# Side-chain changes in a minibinder against glutaredoxin 3

Target, glutaredoxin 3 from Cystobacterineae (possibly one domain of the protein): MAHVTLYTKQDCPYSQAARMLLRDQGIGFEDIDVTEDESLFAKMVERSGGHTTVPQVFIAGRHIGGFADLARFQQQGGFGSFPGAQPGIPSPS

Starting minibinder, 77 residues: SEKRIESVFEVPDMPEDAFLTAIQLFVKYMPGAARTILKAIKRAIRENPKYREKYKRLLRRFEKFLKEYEKARRAAQ

Structure prediction before any mutation:
Amino acid sequence: MAHVTLYTKQDCPYSQAARMLLRDQGIGFEDIDVTEDESLFAKMVERSGGHTTVPQVFIAGRHIGGFADLARFQQQGGFGSFPGAQPGIPSPS
Amino acid sequence: SEKRIESVFEVPDMPEDAFLTAIQLFVKYMPGAARTILKAIKRAIRENPKYREKYKRLLRRFEKFLKEYEKARRAAQ
């Protein structure tokens, strides 16, 4: 039910980490690659309220933030209501 | 200014727990990239004393994850 969208770039470690986090959770997502695409990059900046870094994460149309915010969302059990979600990597503490 | 930080490995000012989450994911799904990241961290510690304590703590946790992954991979061969 909830739709997940990532704005990403090629050769960005945290964009890759975001993809791997969602895959590890069993969550499908749309991957919008903004590498060398000024129009898609500008759309990301507009939707995120001015953020110019990748990745940027949207869940059910809501801007979650970047990788750190996605990791926190996962650690707080945010994916617990998603169909097919897996427990994922334990919180480091 | 022509460098594309996001096109190569980047070391951003990331919270420690988020960084370790990323490390665990790389160790699990892309262990070759994880080893490259580890080498880059070791180099950064050697060349930049300013970050030594922060990266030294992270390095120990990173190496532990990688060791456990390498051990499990060999046992499955």
């Amino acid at each position: 039910m909830a739709h997940v969208t990532l704005y990403t770039k090629q050769d960005c470690p945290y964009s890759q980490a975001a993809r791997m986090l969602l895959r590890d959770q069993g969550i499908g997502f749309e991957d919008i690659d903004v590498t060398e695409d000024e129009s898609l990059f500008a759309k990301m900046v507009e939707r995120s309220g001015g953020h110019t870094t990748v990745p940027q994460v949207f869940i059910a149309g809501r801007h979650i933030g970047g990788f750190a915010d996605l990791a926190r969302f996962q650690q707080q059990g945010g994916f617990g209501s998603f169909p097919g979600a897996q427990p994922g990597i334990p919180s480091p503490s | 200014s022509e460098k594309r930080i996001e096109s190569v490995f980047e070391v951003p000012d990331m919270p420690e727990d988020a960084f370790l989450t990323a490390i665990q994911l790389f160790v699990k799904y892309m262990p070759g990239a994880a080893r490259t990241i580890l080498k880059a961290i070791k180099r950064a510690i050697r060349e930049n004393p300013k970050y030594r304590e922060k990266y030294k703590r992270l390095l120990r946790r990173f190496e532990k994850f990688l060791k456990e992954y390498e051990k499990a991979r060999r046992a499955a061969q």

The binder's second helix and its flanking loops lie against a helical surface of the target, running from Pro13 and Tyr14 past Met20 to Asp24, with Phe67 and Ala68 alongside. All structures here are computed, and every statement about binding rests on a prediction rather than a measurement. Each variant is made from the current lead, initially the starting design.

## The second helix and its surroundings

What happens on changing binder phenylalanine 9 to aspartate and leucine 25 to tryptophan? Phe9 has no consistent target contact, while Leu25, in the second helix, rests against target Met20, Leu21 and Asp24.

Result: Computed binding goes down sharply, and the binder cannot be placed reliably. Tryptophan may be too bulky, or aspartate may destabilize the first helix; the effects cannot be separated.

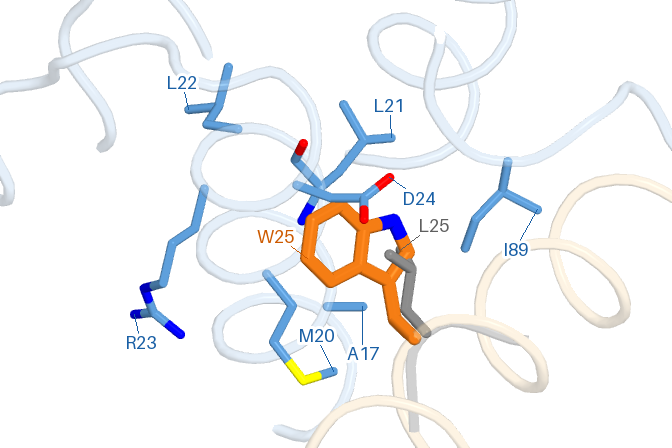
Leucine 25 (gray) to tryptophan (orange), overlaid on the earlier pose, with target residues including Met20, Leu21 and Asp24 in blue. Only one of the repeated predictions is pictured each time, with dashes for its possible hydrogen bonds; the description keeps to bonds found in a majority of the models.

Binder Phe19, in the second helix, grazes target Tyr14. How does phenylalanine 19 to tryptophan fare?

Result: Predicted binding is reduced. Trp19 meets target Tyr14 more fully, but binder Ala22 loses that tyrosine and Pro15 loses target Ala68. Despite gains elsewhere, the larger ring may displace its neighbors.

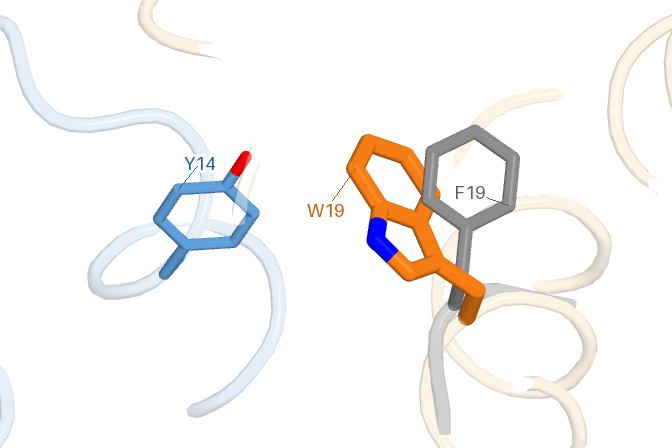
Phenylalanine 19 to tryptophan, beside target Tyr14.

Farther along, binder Phe26 covers target Pro13, Gln16 and Met20. What follows from phenylalanine 26 to valine?

Result: The change is predicted to be strongly deleterious. No dependable model of the complex emerges, so contacts cannot supply a reason.

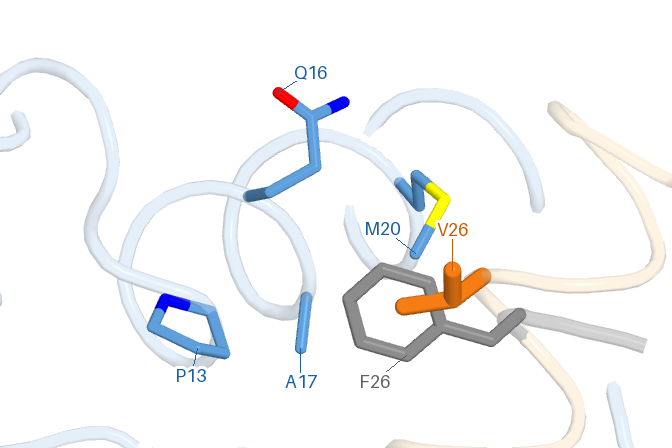
Phenylalanine 26 to valine, overlaid on the earlier pose near target Pro13, Gln16, Ala17 and Met20.

What about binder glutamate 10 to serine together with alanine 22 to valine? Glu10, in the first helix, has no regular target partner, whereas Ala22 sits against target Tyr14 and Phe67.

Result: The variant scores below the current lead. Ser10 stays off the target and Val22 adds target Ala17, but binder Pro15 leaves target Ala68. Valine may wedge the surfaces apart, though neither change is tested alone.

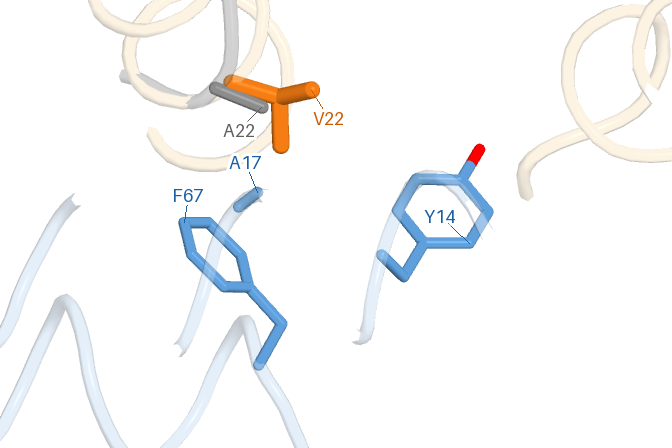
Alanine 22 to valine, with target Tyr14, Ala17 and Phe67.

How does binder leucine 25 to alanine compare, given the leucine's contacts with target Met20, Leu21 and Asp24?

Result: Predicted binding is greatly reduced, and the binder's placement becomes uncertain. A methyl group probably cannot fill the nonpolar space that leucine occupies.

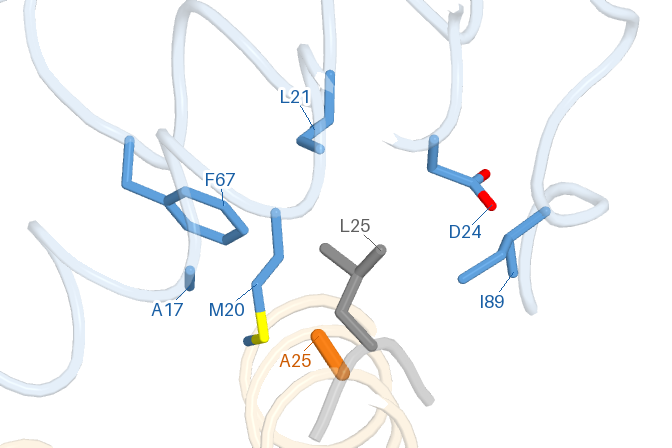
Leucine 25 to alanine, overlaid on the earlier pose near target Met20, Leu21 and Asp24.

What does binder phenylalanine 26 to serine do, replacing the ring over target Pro13, Gln16 and Met20 with a small polar group?

Result: It is predicted to be roughly neutral and is not kept. Ser26 only brushes target Met20, while binder Ser1 hydrogen-bonds to target Asp11 and binder Tyr29 reaches target Arg23. These additions may offset the missing ring.

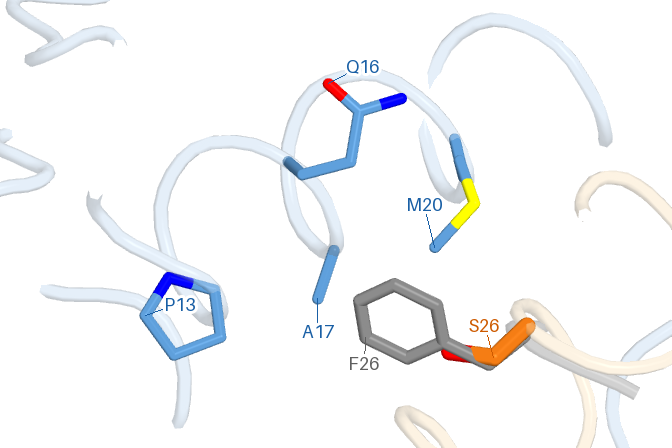
Phenylalanine 26 to serine, with target Pro13, Gln16, Ala17 and Met20.

Binder Pro15, in the loop before the second helix, leans on target Ala68. What is the effect of proline 15 to serine?

Result: Computed binding goes down steeply. Ser15 makes no lasting contact, and the binder slides toward target Thr53, Asp69 and Gln75, giving up contacts with Tyr14 and Ala68. Proline's rigidity may keep this loop aligned.

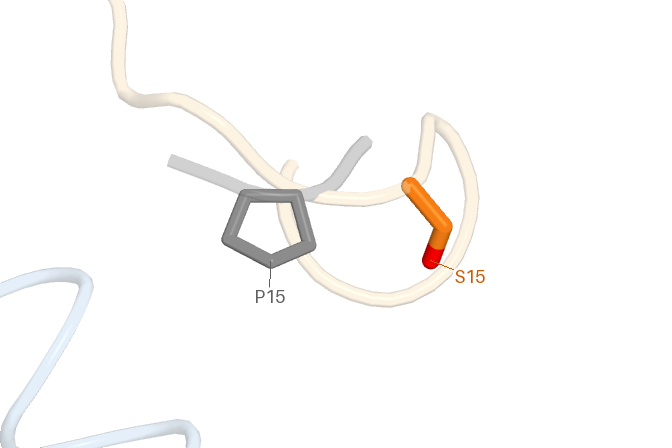
Proline 15 to serine, with the old binder overlaid on the new pose.

Binder Gln24, in the second helix, has no stable contact with the target. How does glutamine 24 to tyrosine fare?

Result: Predicted binding is improved, and this variant becomes the current lead. Tyr24 lies against Pro92 in the target's tail, plausibly because aromatic rings pair well with proline. Binder Phe26 also gains target Ala17, while binder Met30 loses target Gln16.

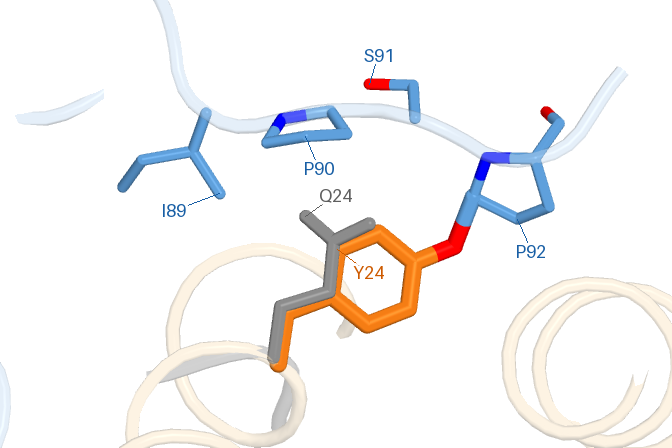
Glutamine 24 to tyrosine, beside target Ile89, Pro90, Ser91 and Pro92.

Binder Phe26 now spans target Pro13, Gln16, Ala17 and Met20. What happens with phenylalanine 26 to isoleucine?

Result: Computed binding goes down. Ile26 merely skims target Met20, suggesting that hydrophobicity alone does not reproduce the ring's reach.

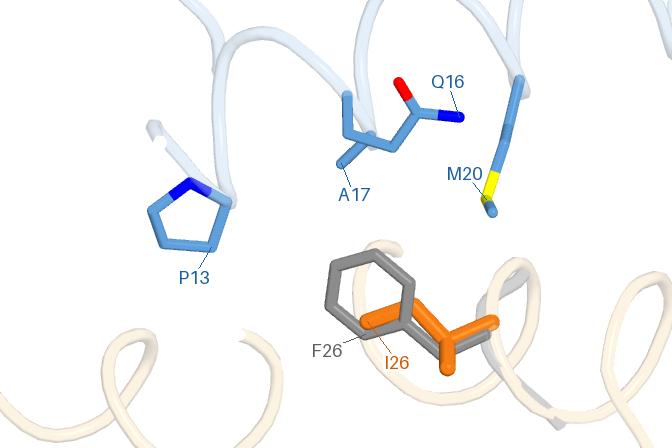
Phenylalanine 26 to isoleucine, with target Pro13, Gln16, Ala17 and Met20.

What comes of pairing binder valine 11 to alanine with phenylalanine 26 to glutamate? Val11, in a loop, touches target Tyr14, and Phe26 covers the same patch as before.

Result: The pair is predicted to be harmful. Ala11 retains target Tyr14, but Glu26 keeps only Met20; elsewhere, binder Arg4 gains contacts while Thr21 and Met30 lose some. A charge may suit this largely nonpolar patch poorly, though alanine could also contribute.

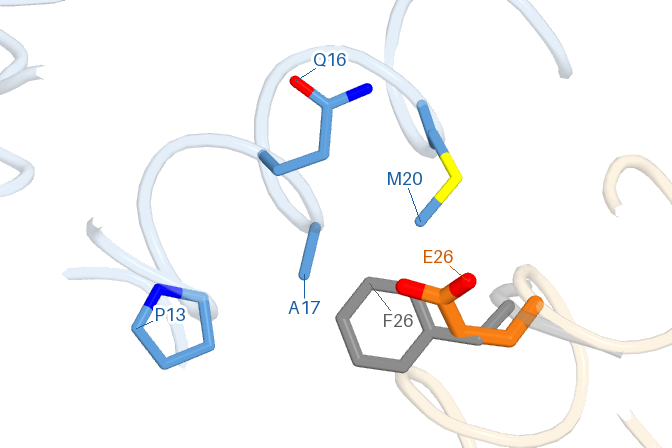
Phenylalanine 26 to glutamate, with target Pro13, Gln16, Ala17 and Met20.

And binder phenylalanine 26 to leucine, again opposite target Pro13, Gln16, Ala17 and Met20?

Result: This variant scores below the current lead. Leu26 contacts only target Met20. Lost coverage may matter when nothing compensates for it, as new contacts appear to do with serine.

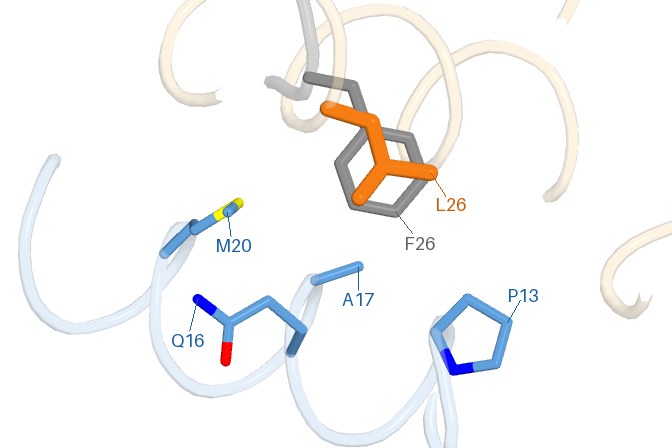
Phenylalanine 26 to leucine, with target Pro13, Gln16, Ala17 and Met20.

## Around the target's tail and its Pro13 edge

Binder Leu25 now meets target Met20, Leu21, Asp24 and Ile89, while binder Lys64, in the fourth helix, has no persistent contact. How do leucine 25 to phenylalanine and lysine 64 to tyrosine fare together?

Result: Predicted binding is much reduced. Phe25 loses target Ile89, and Tyr64 reaches target Ser91 and Pro92 as binder Tyr24 leaves that proline. Crowding at position 25 or competition for the tail could be responsible.

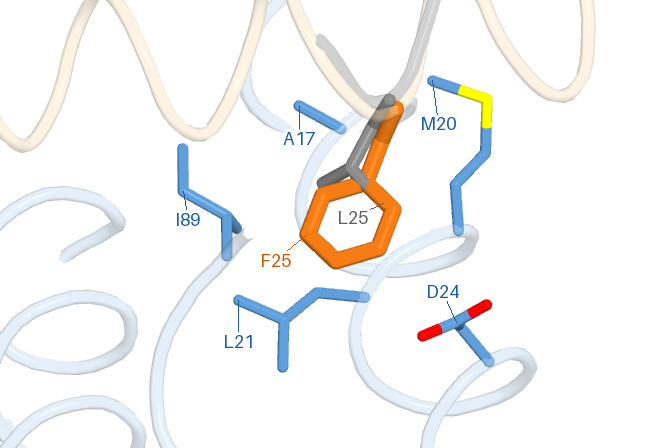
Leucine 25 to phenylalanine, with target Met20, Leu21, Asp24 and Ile89.

Binder Ser7, in the first helix, lightly touches target Pro13. What follows from serine 7 to arginine?

Result: The variant scores far below the current lead. Arg7 finds no steady partner, binder Val8 loses its packing and backbone hydrogen bond with target Tyr14, and binder Pro15 leaves target Ala68. The long side chain may push the first helix away.

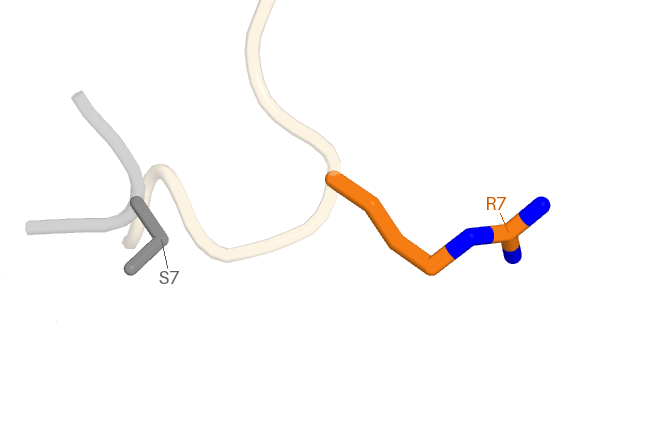
Serine 7 to arginine, with the old binder overlaid on the new pose.

What does binder arginine 61 to leucine do in the fourth helix, where the arginine just reaches target Pro92?

Result: It is predicted to be deleterious. Leu61 does not engage the target, and binder Pro15, Ala22 and Tyr24 lose target Ala68, Tyr14 and Pro92, respectively. Arginine may support the binder's seating indirectly.

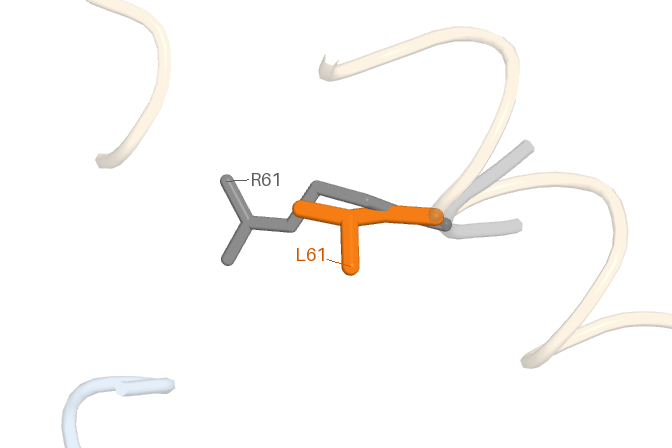
Arginine 61 to leucine, with the old binder overlaid on the new pose.

Binder Val11 adjoins target Tyr14, and binder Ala18, in the second helix, nestles against target Phe67 and Ala68. What happens with valine 11 to leucine plus alanine 18 to phenylalanine?

Result: Computed binding goes down by a wide margin. The binder docks differently, with Leu11 off the target and Phe18 against target Asp11 and Pro13. The ring may not fit alanine's space, although its effect is not isolated.

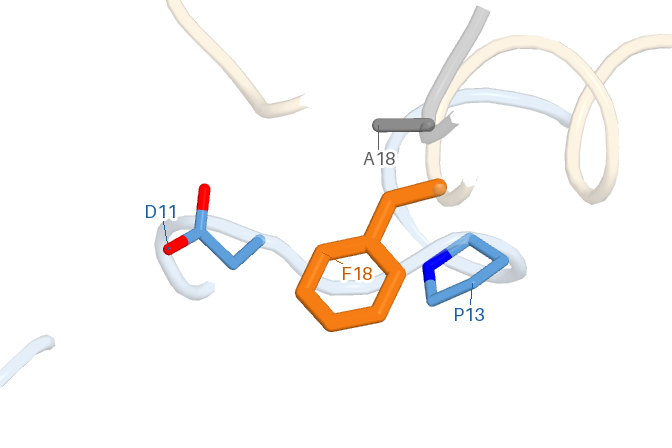
Alanine 18 to phenylalanine near target Asp11 and Pro13, with the old binder overlaid on the new pose.

Binder Arg4, in the first helix, makes glancing contact with target Pro13. How does arginine 4 to leucine compare?

Result: The change is predicted to be beneficial and joins Tyr24 in the current lead. Leu4 settles against target Asp11, Pro13 and Gln16. A compact nonpolar side chain probably covers the proline better than a flexible, charged one.

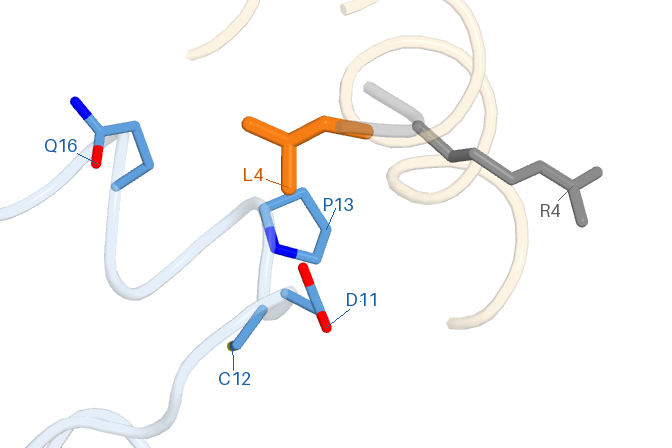
Arginine 4 to leucine, with target Asp11, Cys12, Pro13 and Gln16.

What about binder phenylalanine 19 to methionine with tyrosine 24 to glutamine? Phe19 grazes target Tyr14, and Tyr24 rests on target Pro92.

Result: Computed binding goes up, and both changes are kept. Met19 only brushes target Tyr14, as Gln24 does target Pro90, so the contacts do not explain the gain. Tyrosine's earlier advantage over glutamine hints at a role for methionine, but this variant cannot establish it.

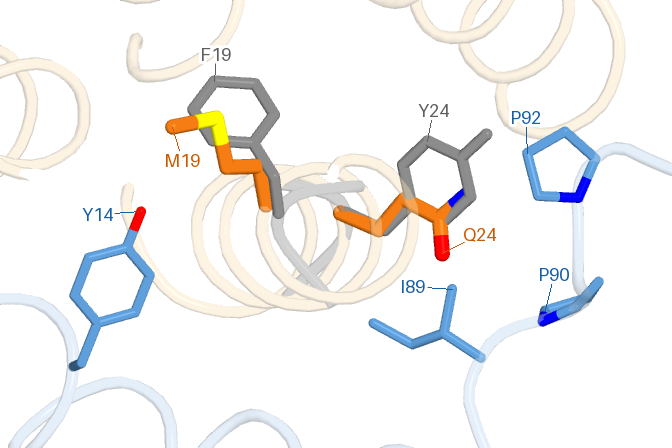
Tyrosine 24 to glutamine and phenylalanine 19 to methionine, with target Tyr14, Ile89, Pro90 and Pro92.

## The whole interface

The best design overall carries Leu4 and Met19, has the original Gln24 back, and is predicted to bind far better than the start: SEKLIESVFEVPDMPEDAMLTAIQLFVKYMPGAARTILKAIKRAIRENPKYREKYKRLLRRFEKFLKEYEKARRAAQ

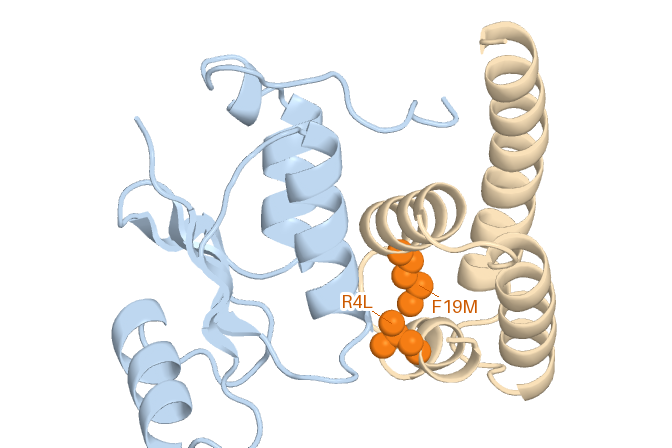
The final complex, with the target pale blue, the binder pale orange and side chains that differ from the start as orange spheres.

The predictions favor a closely fitted, mostly nonpolar second helix. Binder position 25 suits leucine against target Met20 and Leu21: alanine fares far worse, as do paired changes that include aromatic rings there. Binder Ala18 and Ala22, facing target Phe67, appear best left small, though that evidence also comes from pairs. Binder Lys28 and Tyr29 form a salt bridge and a hydrogen bond with target Asp24, but neither is varied.

At binder position 26, the predictions prefer phenylalanine to valine, isoleucine or leucine. Serine does about as well, so neither size nor hydrophobicity is a sufficient rule.

Around this core, they favor binder Leu4 over target Pro13, a small Ser7 beside Val8's backbone hydrogen bond to target Tyr14, a rigid Pro15, and arginine over leucine at position 61. An aromatic contact with target Pro92 is optional. Above all, they favor avoiding bulk that gains a local contact while unseating the binder from target Tyr14 and Ala68.